# Changing an antibody Fv against a DUF7716 domain-containing protein

The target was a DUF7716 domain-containing protein from Burkholderiales, possibly a single domain of it.

Target sequence: MKTYRSVQDLLDELDSLDWDSALFVDHRAWMADPWHAEILLLEGDDELEDVAPGTHLPKIAKSRNMRQLFDMQTFRGIVEFERRRNSTASLADIVFAVNYYREMDDFYDPQD

Starting Fv, numbered sequentially along each chain: VH: QVQLQESGPGLVAPSQSLSITCTVSGFSLTSYVVNWVRQPPGKGLEWLGMISQGGTTRYNSALKSRLSISKDNSKSQVFLKMNSLHTDDTARYYCARIENNSFAYWGQGTTLTVSS VL: DIVLTQSPASLSASVGETVTITCRASGNIKRKLAWYQQKQGKSPQLLVYYAKFLQDGVPSRFSGSGSGTQYSLKINSLQPEDFGSYYCQHLSRPPFTFGGGTKLEIK

Here is the predicted structure of the unmutated complex.
């Protein structure tokens, strides 16, 4: 497992992260300050399938009061789509696209 | 420069096993997902399976019992094995790399003929 | 498994015409759709990713559109080099299935 102190630190490593992993955050901390919210990365079946009884939530995420933000495929997709759509996308644009996807269950595309 | 190249036996008898190697260059298998696709003569494309950076595999549901994908990161090689071959397994076999949730890079493919 | 229904299965057109190929998914694939061109005897070539973005080097006469379950590839002002086979593929979740293909032939 890995822990990131900011979304920028996560983005700096994004290309090297396992496609079959998932990201977890404290939902309140993310909504309040997504730039500095702690992000937990869990990789592989050993970490992701060690769940709390009666749930699908990994025990280590539960112990930190965290819920899944996205799986890696979806998170990479949000970043890739936003960067292709806007070649000068800022960190703020990326965070907006992430939160848009959480609300709308679709990519942000103002040309729709 | 990203490159993928498939190599295999060419001709195999029915009921035997297939082993095809995808040799990659210009990128690390620890950083990219590799997929296998086949195409029977005159027919469409069929996804076979994938292997992730960490070695997790996913397979075509209809072929799962006969397929195995593995890799050797240090040799830059991905392996496709298929057991219990039928003449219907005659096809061109490709490996491809995921980028932007699509197959941007393909090998040239290698032809397998399954015939008595 | 998500099934992609691609239509038409074959199409005849003249140089300079505009054609549209459609791809319908059996479930919501959330724009995780790619389009490929394949010329006879060659490997598939990526045209479009995330339903709408052109791969580098693809001419602007190609365009992709759609969301949810309905997607299209449009080719404006057909050129001789555009004749061949076209496939859609979803990458929403494994298995990453392809459409049945569309053969585009010169009239």
């Amino acid at each position: 497992m890995k822990t990131y102190r900011s979304v920028q630190d996560l983005l700096d490593e994004l290309d090297s992260l396992d496609w079959d992993s998932a990201l977890f955050v404290d939902h309140r901390a993310w909504m309040a300050d997504p730039w500095h919210a702690e992000i937990l990365l869990l990789e592989g079946d050993d970490e992701l399938e060690d769940v709390a009884p009666g749930t699908h939530l990994p025990k280590i995420a539960k112990s930190r009061n965290m819920r899944q933000l996205f799986d890696m495929q979806t998170f990479r997709g949000i970043v890739e789509f936003e960067r292709r759509r806007n070649s000068t996308a800022s960190l703020a644009d990326i965070v907006f696209a992430v939160n848009y996807y959480r609300e709308m269950d679709d990519f942000y595309d103002p040309q729709d | 420069q990203v490159q993928l190249q498939e190599s295999g036996p060419g001709l195999v008898a029915p009921s035997q096993s297939l082993s095809i190697t995808c040799t990659v260059s210009g990128f690390s298998l620890t950083s990219y997902v590799v997929n296998w696709v086949r195409q029977p003569p005159g027919k469409g494309l069929e996804w076979l399976g994938m292997i992730s950076q960490g070695g997790t595999t996913r397979y075509n549901s209809a072929l799962k019992s006969r397929l195995s994908i593995s890799k050797d990161n240090s040799k830059s090689q991905v392996f496709l094995k298929m057991n219990s071959l039928h003449t219907d397994d005659t096809a061109r076999y490709y490996c491809a790399r995921i980028e932007n949730n699509s197959f941007a890079y393909w090998g040239q493919g290698t032809t397998l003929t399954v015939s008595s | 498994d998500i099934v992609l229904t691609q239509s038409p299965a074959s199409l005849s057109a003249s140089v300079g015409e505009t054609v549209t190929i459609t791809c319908r998914a059996s479930g919501n694939i959330k724009r995780k759709l790619a389009w490929y061109q394949q010329k006879q005897g060659k490997s598939p070539q990526l045209l479009v990713y995330y339903a709408k973005f052109l791969q580098d080097g693809v001419p602007s006469r190609f365009s992709g559109s759609g969301s949810g379950t309905q997607y299209s590839l449009k080719i404006n002002s057909l050129q001789p080099e555009d004749f061949g086979s076209y496939y859609c593929q979803h990458l929403s979740r494994p298995p990453f299935t392809f459409g049945g293909g569309t053969k585009l032939e010169i009239k």

Nothing was measured at the bench, and every structure and effect on binding here is a computed prediction.

## VH Asn100Gly

The first change, VH Asn100Gly, was predicted to impair binding. This CDR-H3 asparagine only grazed target Glu80, and glycine grazed Glu80 and Trp19. However, the neighbouring VH Asn101 lost its hydrogen bond to target Gln73, perhaps because glycine loosened the loop. The starting Fv remained the working design.

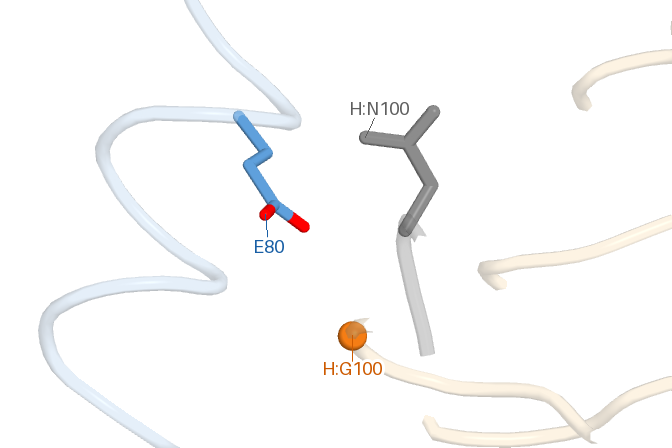
VH Asn100Gly near target Glu80, with the old side chain in gray, the new in orange and the target's residues in blue. In every panel, a dashed line is a polar contact in that particular model; only those that persist from model to model count as bonds in the text.

## VH Gly54Lys

The Fv bearing VH Gly54Lys was modelled to engage the target more tightly than the working design. In CDR-H2, glycine had scarcely reached target Asp18. Lysine packed against it, hydrogen-bonded to it through the backbone and formed a salt bridge with target Glu43, while VH Gln53 gained a backbone hydrogen bond to Asp18. A long, positive side chain seemed well matched to this acidic patch, and the change was kept.

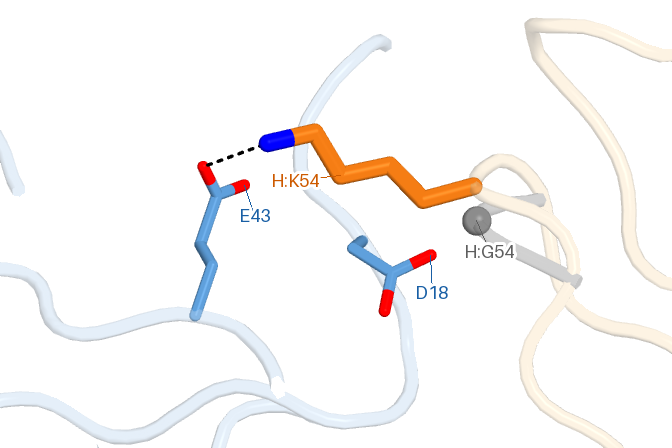
VH Gly54Lys with target Asp18 and Glu43.

## VL Phe53Ile

Carrying VL Phe53Ile, the Fv was predicted to bind far worse than the working design. The CDR-L2 phenylalanine had lain against target Phe81, Arg84 and Arg85, all helical residues. With isoleucine, no reliable binding arrangement emerged. A shorter, branched side chain probably could not replace a flat ring against aromatic and arginine surfaces, and Phe53 stayed.

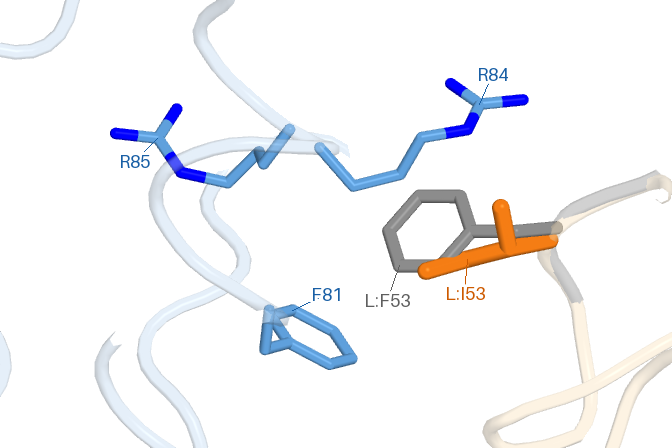
VL Phe53Ile laid onto the earlier design's pose, with target Phe81, Arg84 and Arg85.

## VH Asn101Leu

With VH Asn101Leu, predicted binding was reduced. The CDR-H3 asparagine had hydrogen-bonded to target Gln73, whereas leucine, similar in size but nonpolar, only brushed Gln73 and Trp19. The backbone hydrogen bond from VL Leu91 to Gln73 also disappeared. The target's glutamine apparently needed a polar partner here, and the change was dropped.

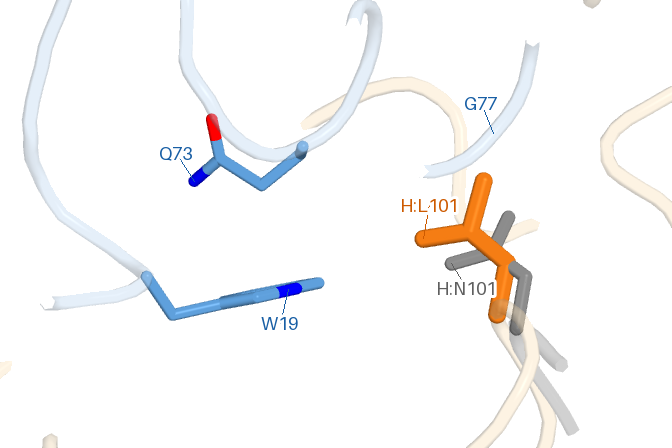
VH Asn101Leu with target Trp19, Gln73 and Gly77.

## VH Gln53Leu

Set against the working design, VH Gln53Leu gave inferior computed binding. This CDR-H2 glutamine had hydrogen-bonded to the main chain of target Leu17 and Trp19, besides its packing and backbone bond with Asp18. Leucine merely rested against target Ser16. Exposed loop backbone offers hydrogen bonds that a hydrocarbon cannot take up, which likely explained the loss. Gln53 was retained.

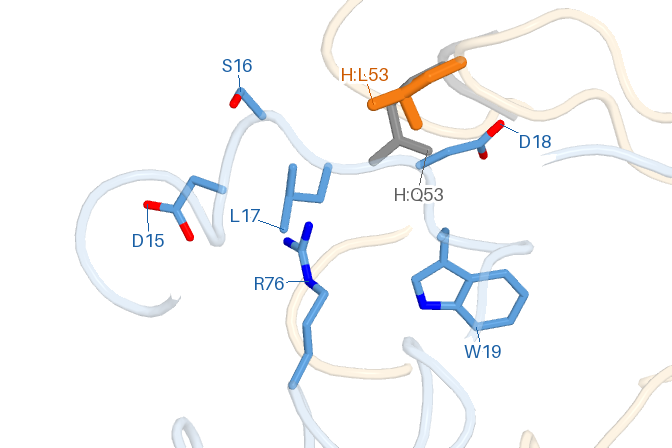
VH Gln53Leu with target Asp15, Ser16, Leu17, Asp18, Trp19 and Arg76.

## VL Phe53Tyr

VL Phe53Tyr brought a large drop in predicted binding. The Fv shifted on the target, and the ring kept target Phe81 but left Arg84 and Arg85, packing instead on Phe107 and hydrogen-bonding to Asp106.

Elsewhere, VH Thr56 traded packing on target Asp20 for a hydrogen bond to Asp18, VL Arg31 bonded to the backbone of target Asp105, and VL Lys32 packed on target Gln73. VH Gln53 lost its backbone bond to Asp18, and VL Lys30 its salt bridge to Asp105. Taken with the isoleucine result, this suggested a site fitted closely to phenylalanine, with even an added hydroxyl poorly accommodated. The working design stood.

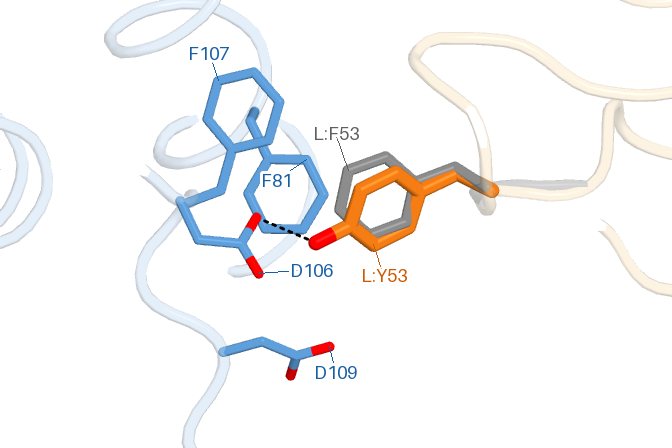
VL Phe53Tyr, with the old binder laid onto the new pose, beside target Phe81, Asp106, Phe107 and Asp109.

## VH Ser52Asp

The Fv bearing VH Ser52Asp was expected to engage the target far less tightly than the working design. The CDR-H2 serine had hydrogen-bonded to target Asp18, and the variant yielded no dependable pose. Aspartate would bring negative charge to a target loop already carrying Asp18 and Asp20, so repulsion was a plausible cause. The change was not kept.

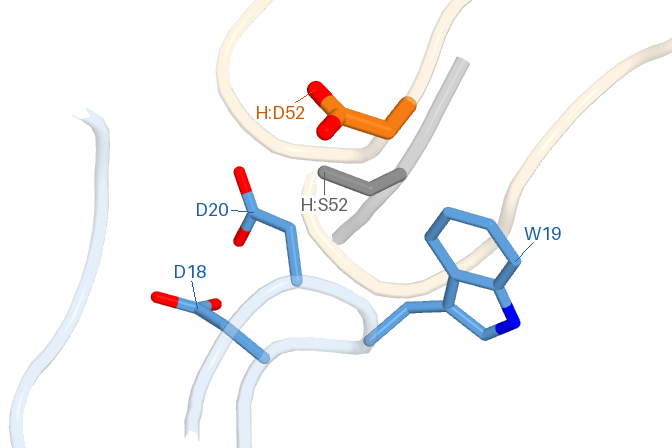
VH Ser52Asp with target Asp18, Trp19 and Asp20.

## VH Ser52Tyr

Carrying VH Ser52Tyr, the Fv was predicted to bind far worse than the working design. Again, no trustworthy pose was found. Tyrosine has a hydroxyl, but holds it much farther out than the serine that bonded to target Asp18. Since it is uncharged, bulk was the likelier problem, and the position appeared to need something both small and neutral. Ser52 stayed.

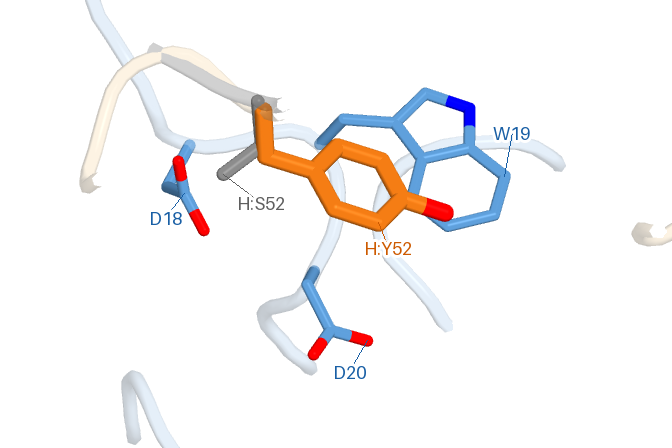
VH Ser52Tyr laid onto the earlier design's pose, with target Asp18, Trp19 and Asp20.

## VL Phe96Asp

With VL Phe96Asp, predicted binding was essentially maintained. This CDR-L3 ring had packed on target Trp19 in the starting complex, but in this comparison only skimmed target Gln73. Aspartate made no consistent contact. That so drastic a swap mattered so little suggested the ring contributed little to binding, but with nothing gained, Phe96 remained.

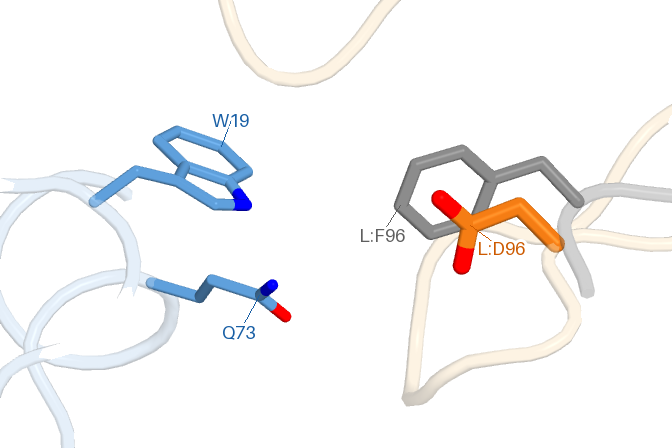
VL Phe96Asp with target Trp19 and Gln73.

## VL Leu54Trp

The VL Leu54Trp variant was indistinguishable from the working design in computed binding. Both leucine and tryptophan at this CDR-L2 position made only glancing contact with target Arg84. The larger ring found no new surface to cover and was not adopted.

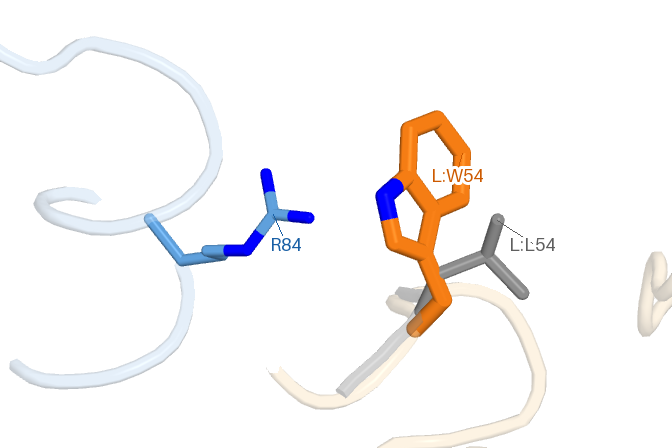
VL Leu54Trp near target Arg84.

## VL Lys32Phe

VL Lys32Phe was predicted to enhance binding. The CDR-L1 lysine had hydrogen-bonded to target Thr74, while phenylalanine packed on target Gly77 and Phe107. VL Lys52 also gained packing on target Phe81, although VL Tyr49 lost its packing on target Arg84.

A glycine in a helix leaves a shallow surface on which a ring can lie, here with an aromatic neighbour alongside. Covering that patch evidently outweighed the lost hydrogen bond, and Phe32 joined VH Lys54 in the working design.

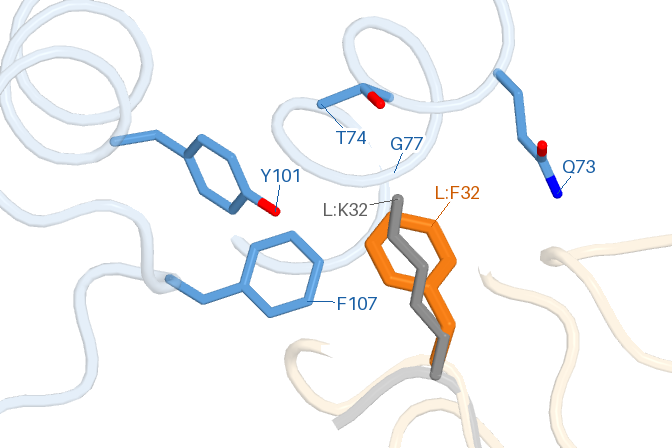
VL Lys32Phe with target Gln73, Thr74, Gly77, Tyr101 and Phe107.

## VH Ser52Asp alongside VL Phe32

The updated Fv bearing VH Ser52Asp was modelled to engage the target far less tightly than the working design. This time the contacts could be inspected. In place of serine's hydrogen bond to target Asp18, the aspartate bonded to the backbone of target Asp20 and sat close to the negative charges of both.

VH Gln53 lost its backbone bond to Asp18, and a new salt bridge from VH Arg58 to target Asp45 did not compensate. This supported the earlier inference of repulsion, and serine was kept.

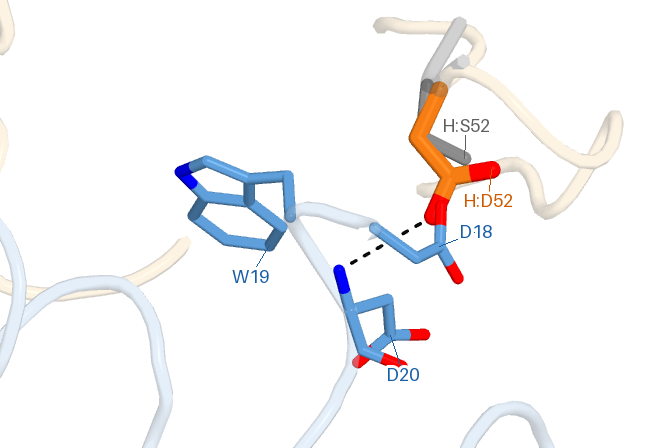
VH Ser52Asp with target Asp18, Trp19 and Asp20.

## VL Lys30Glu

Carrying VL Lys30Glu, the Fv was predicted to bind much like the working design. The CDR-L1 lysine had packed on target Asp105 and formed a salt bridge with it. Glutamate kept the packing despite the like charge, and both packed on and hydrogen-bonded to target Tyr101. VL Phe32 also gained packing on target Thr74 and Tyr101. These additions may have offset the charge reversal, but Lys30 remained.

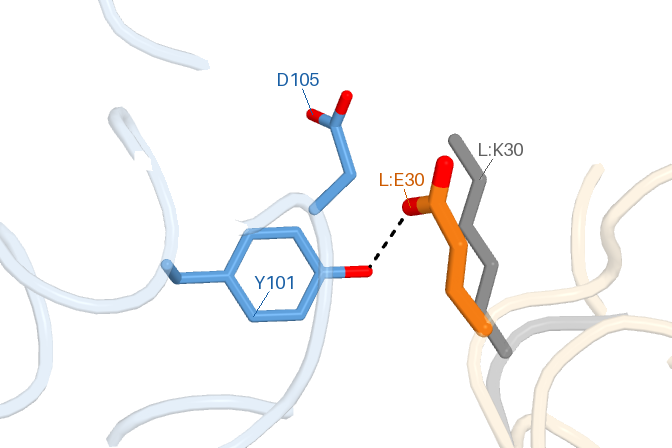
VL Lys30Glu with target Tyr101 and Asp105.

## VH Ile98Met

With VH Ile98Met, predicted binding was enhanced. The CDR-H3 isoleucine had no persistent target contact, and methionine only just reached target Trp19, too little to explain the gain.

The larger differences lay elsewhere. VH Arg58 gained packing on Trp19 and a salt bridge to target Asp45, and VH Asn101 packed on target Gln73. Meanwhile, VH Lys54 lost packing on target Glu43, as did VL Phe96 on Trp19. The flexible methionine may have let its neighbours settle differently, and it was carried forward.

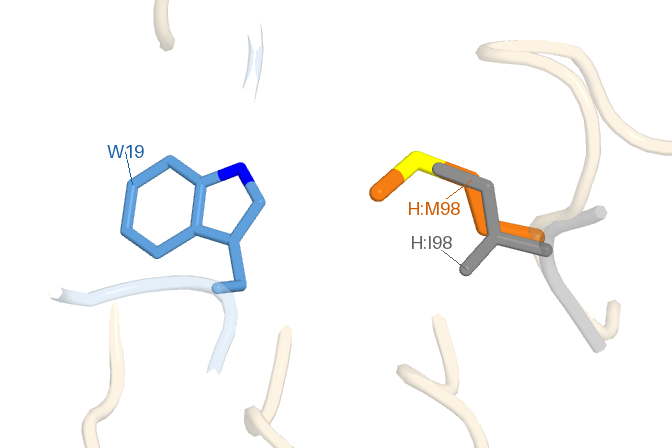
VH Ile98Met near target Trp19.

## VL Leu54Ile

Set against the working design, VL Leu54Ile showed about the same computed binding. Isoleucine, like leucine and tryptophan before it, hardly reached target Arg84. The position seemed peripheral to the interface, and leucine stayed.

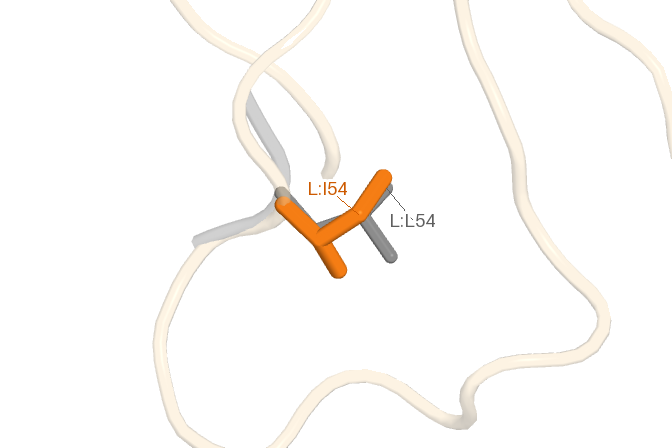
VL Leu54Ile, with no target residue close enough to be drawn.

## The resulting design

The best design carried VH Gly54Lys + VH Ile98Met + VL Lys32Phe. It was predicted to bind far better than the starting Fv, with a confidently modelled interface.

Final Fv: VH: QVQLQESGPGLVAPSQSLSITCTVSGFSLTSYVVNWVRQPPGKGLEWLGMISQKGTTRYNSALKSRLSISKDNSKSQVFLKMNSLHTDDTARYYCARMENNSFAYWGQGTTLTVSS VL: DIVLTQSPASLSASVGETVTITCRASGNIKRFLAWYQQKQGKSPQLLVYYAKFLQDGVPSRFSGSGSGTQYSLKINSLQPEDFGSYYCQHLSRPPFTFGGGTKLEIK

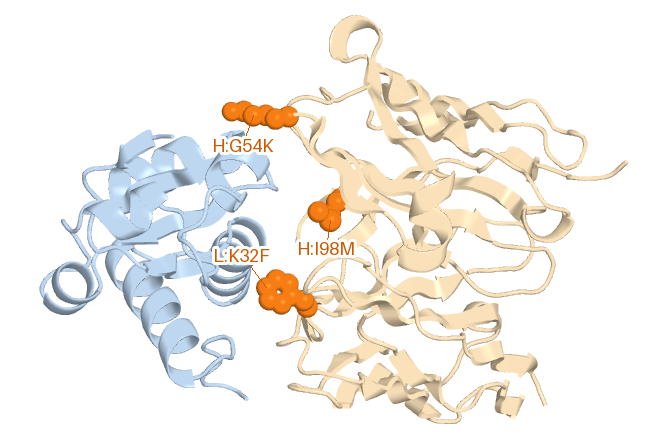
The whole final complex, with the target in pale blue, the binder in pale orange and the side chains that differ from the start as orange spheres.

## What this target wants from a binder

At the target's Asp18–Trp19–Asp20 loop, the predictions favored a polar, positively charged CDR-H2: a small, neutral Ser52, a hydrogen-bonding Gln53, and Lys54 reaching target Glu43. VH Arg58 paired with target Asp20 and Asp45, and VH Val33 and Met50 packed on Trp19, though none of those three was varied. In CDR-H3, the predictions favored an amide at 101 for target Gln73, asparagine over glycine at 100, and methionine at 98, probably for indirect reasons.

Against the target's helical surface, they favored aromatic rings: VL Phe32 over Gly77 and Phe107, and VL Phe53 on Phe81, Arg84 and Arg85. VL Tyr50 packed there too, and VL Arg31 and Lys52 met the acidic target loop around Asp106 and Asp109, all three untested. VL positions 30, 54 and 96 tolerated the changes tried, without benefit.

The predictions argued most strongly against acid or bulk at VH 52, and against isoleucine or even tyrosine at VL 53. They also disfavored trading the hydrogen-bonding amides at VH 53 and VH 101 for leucine.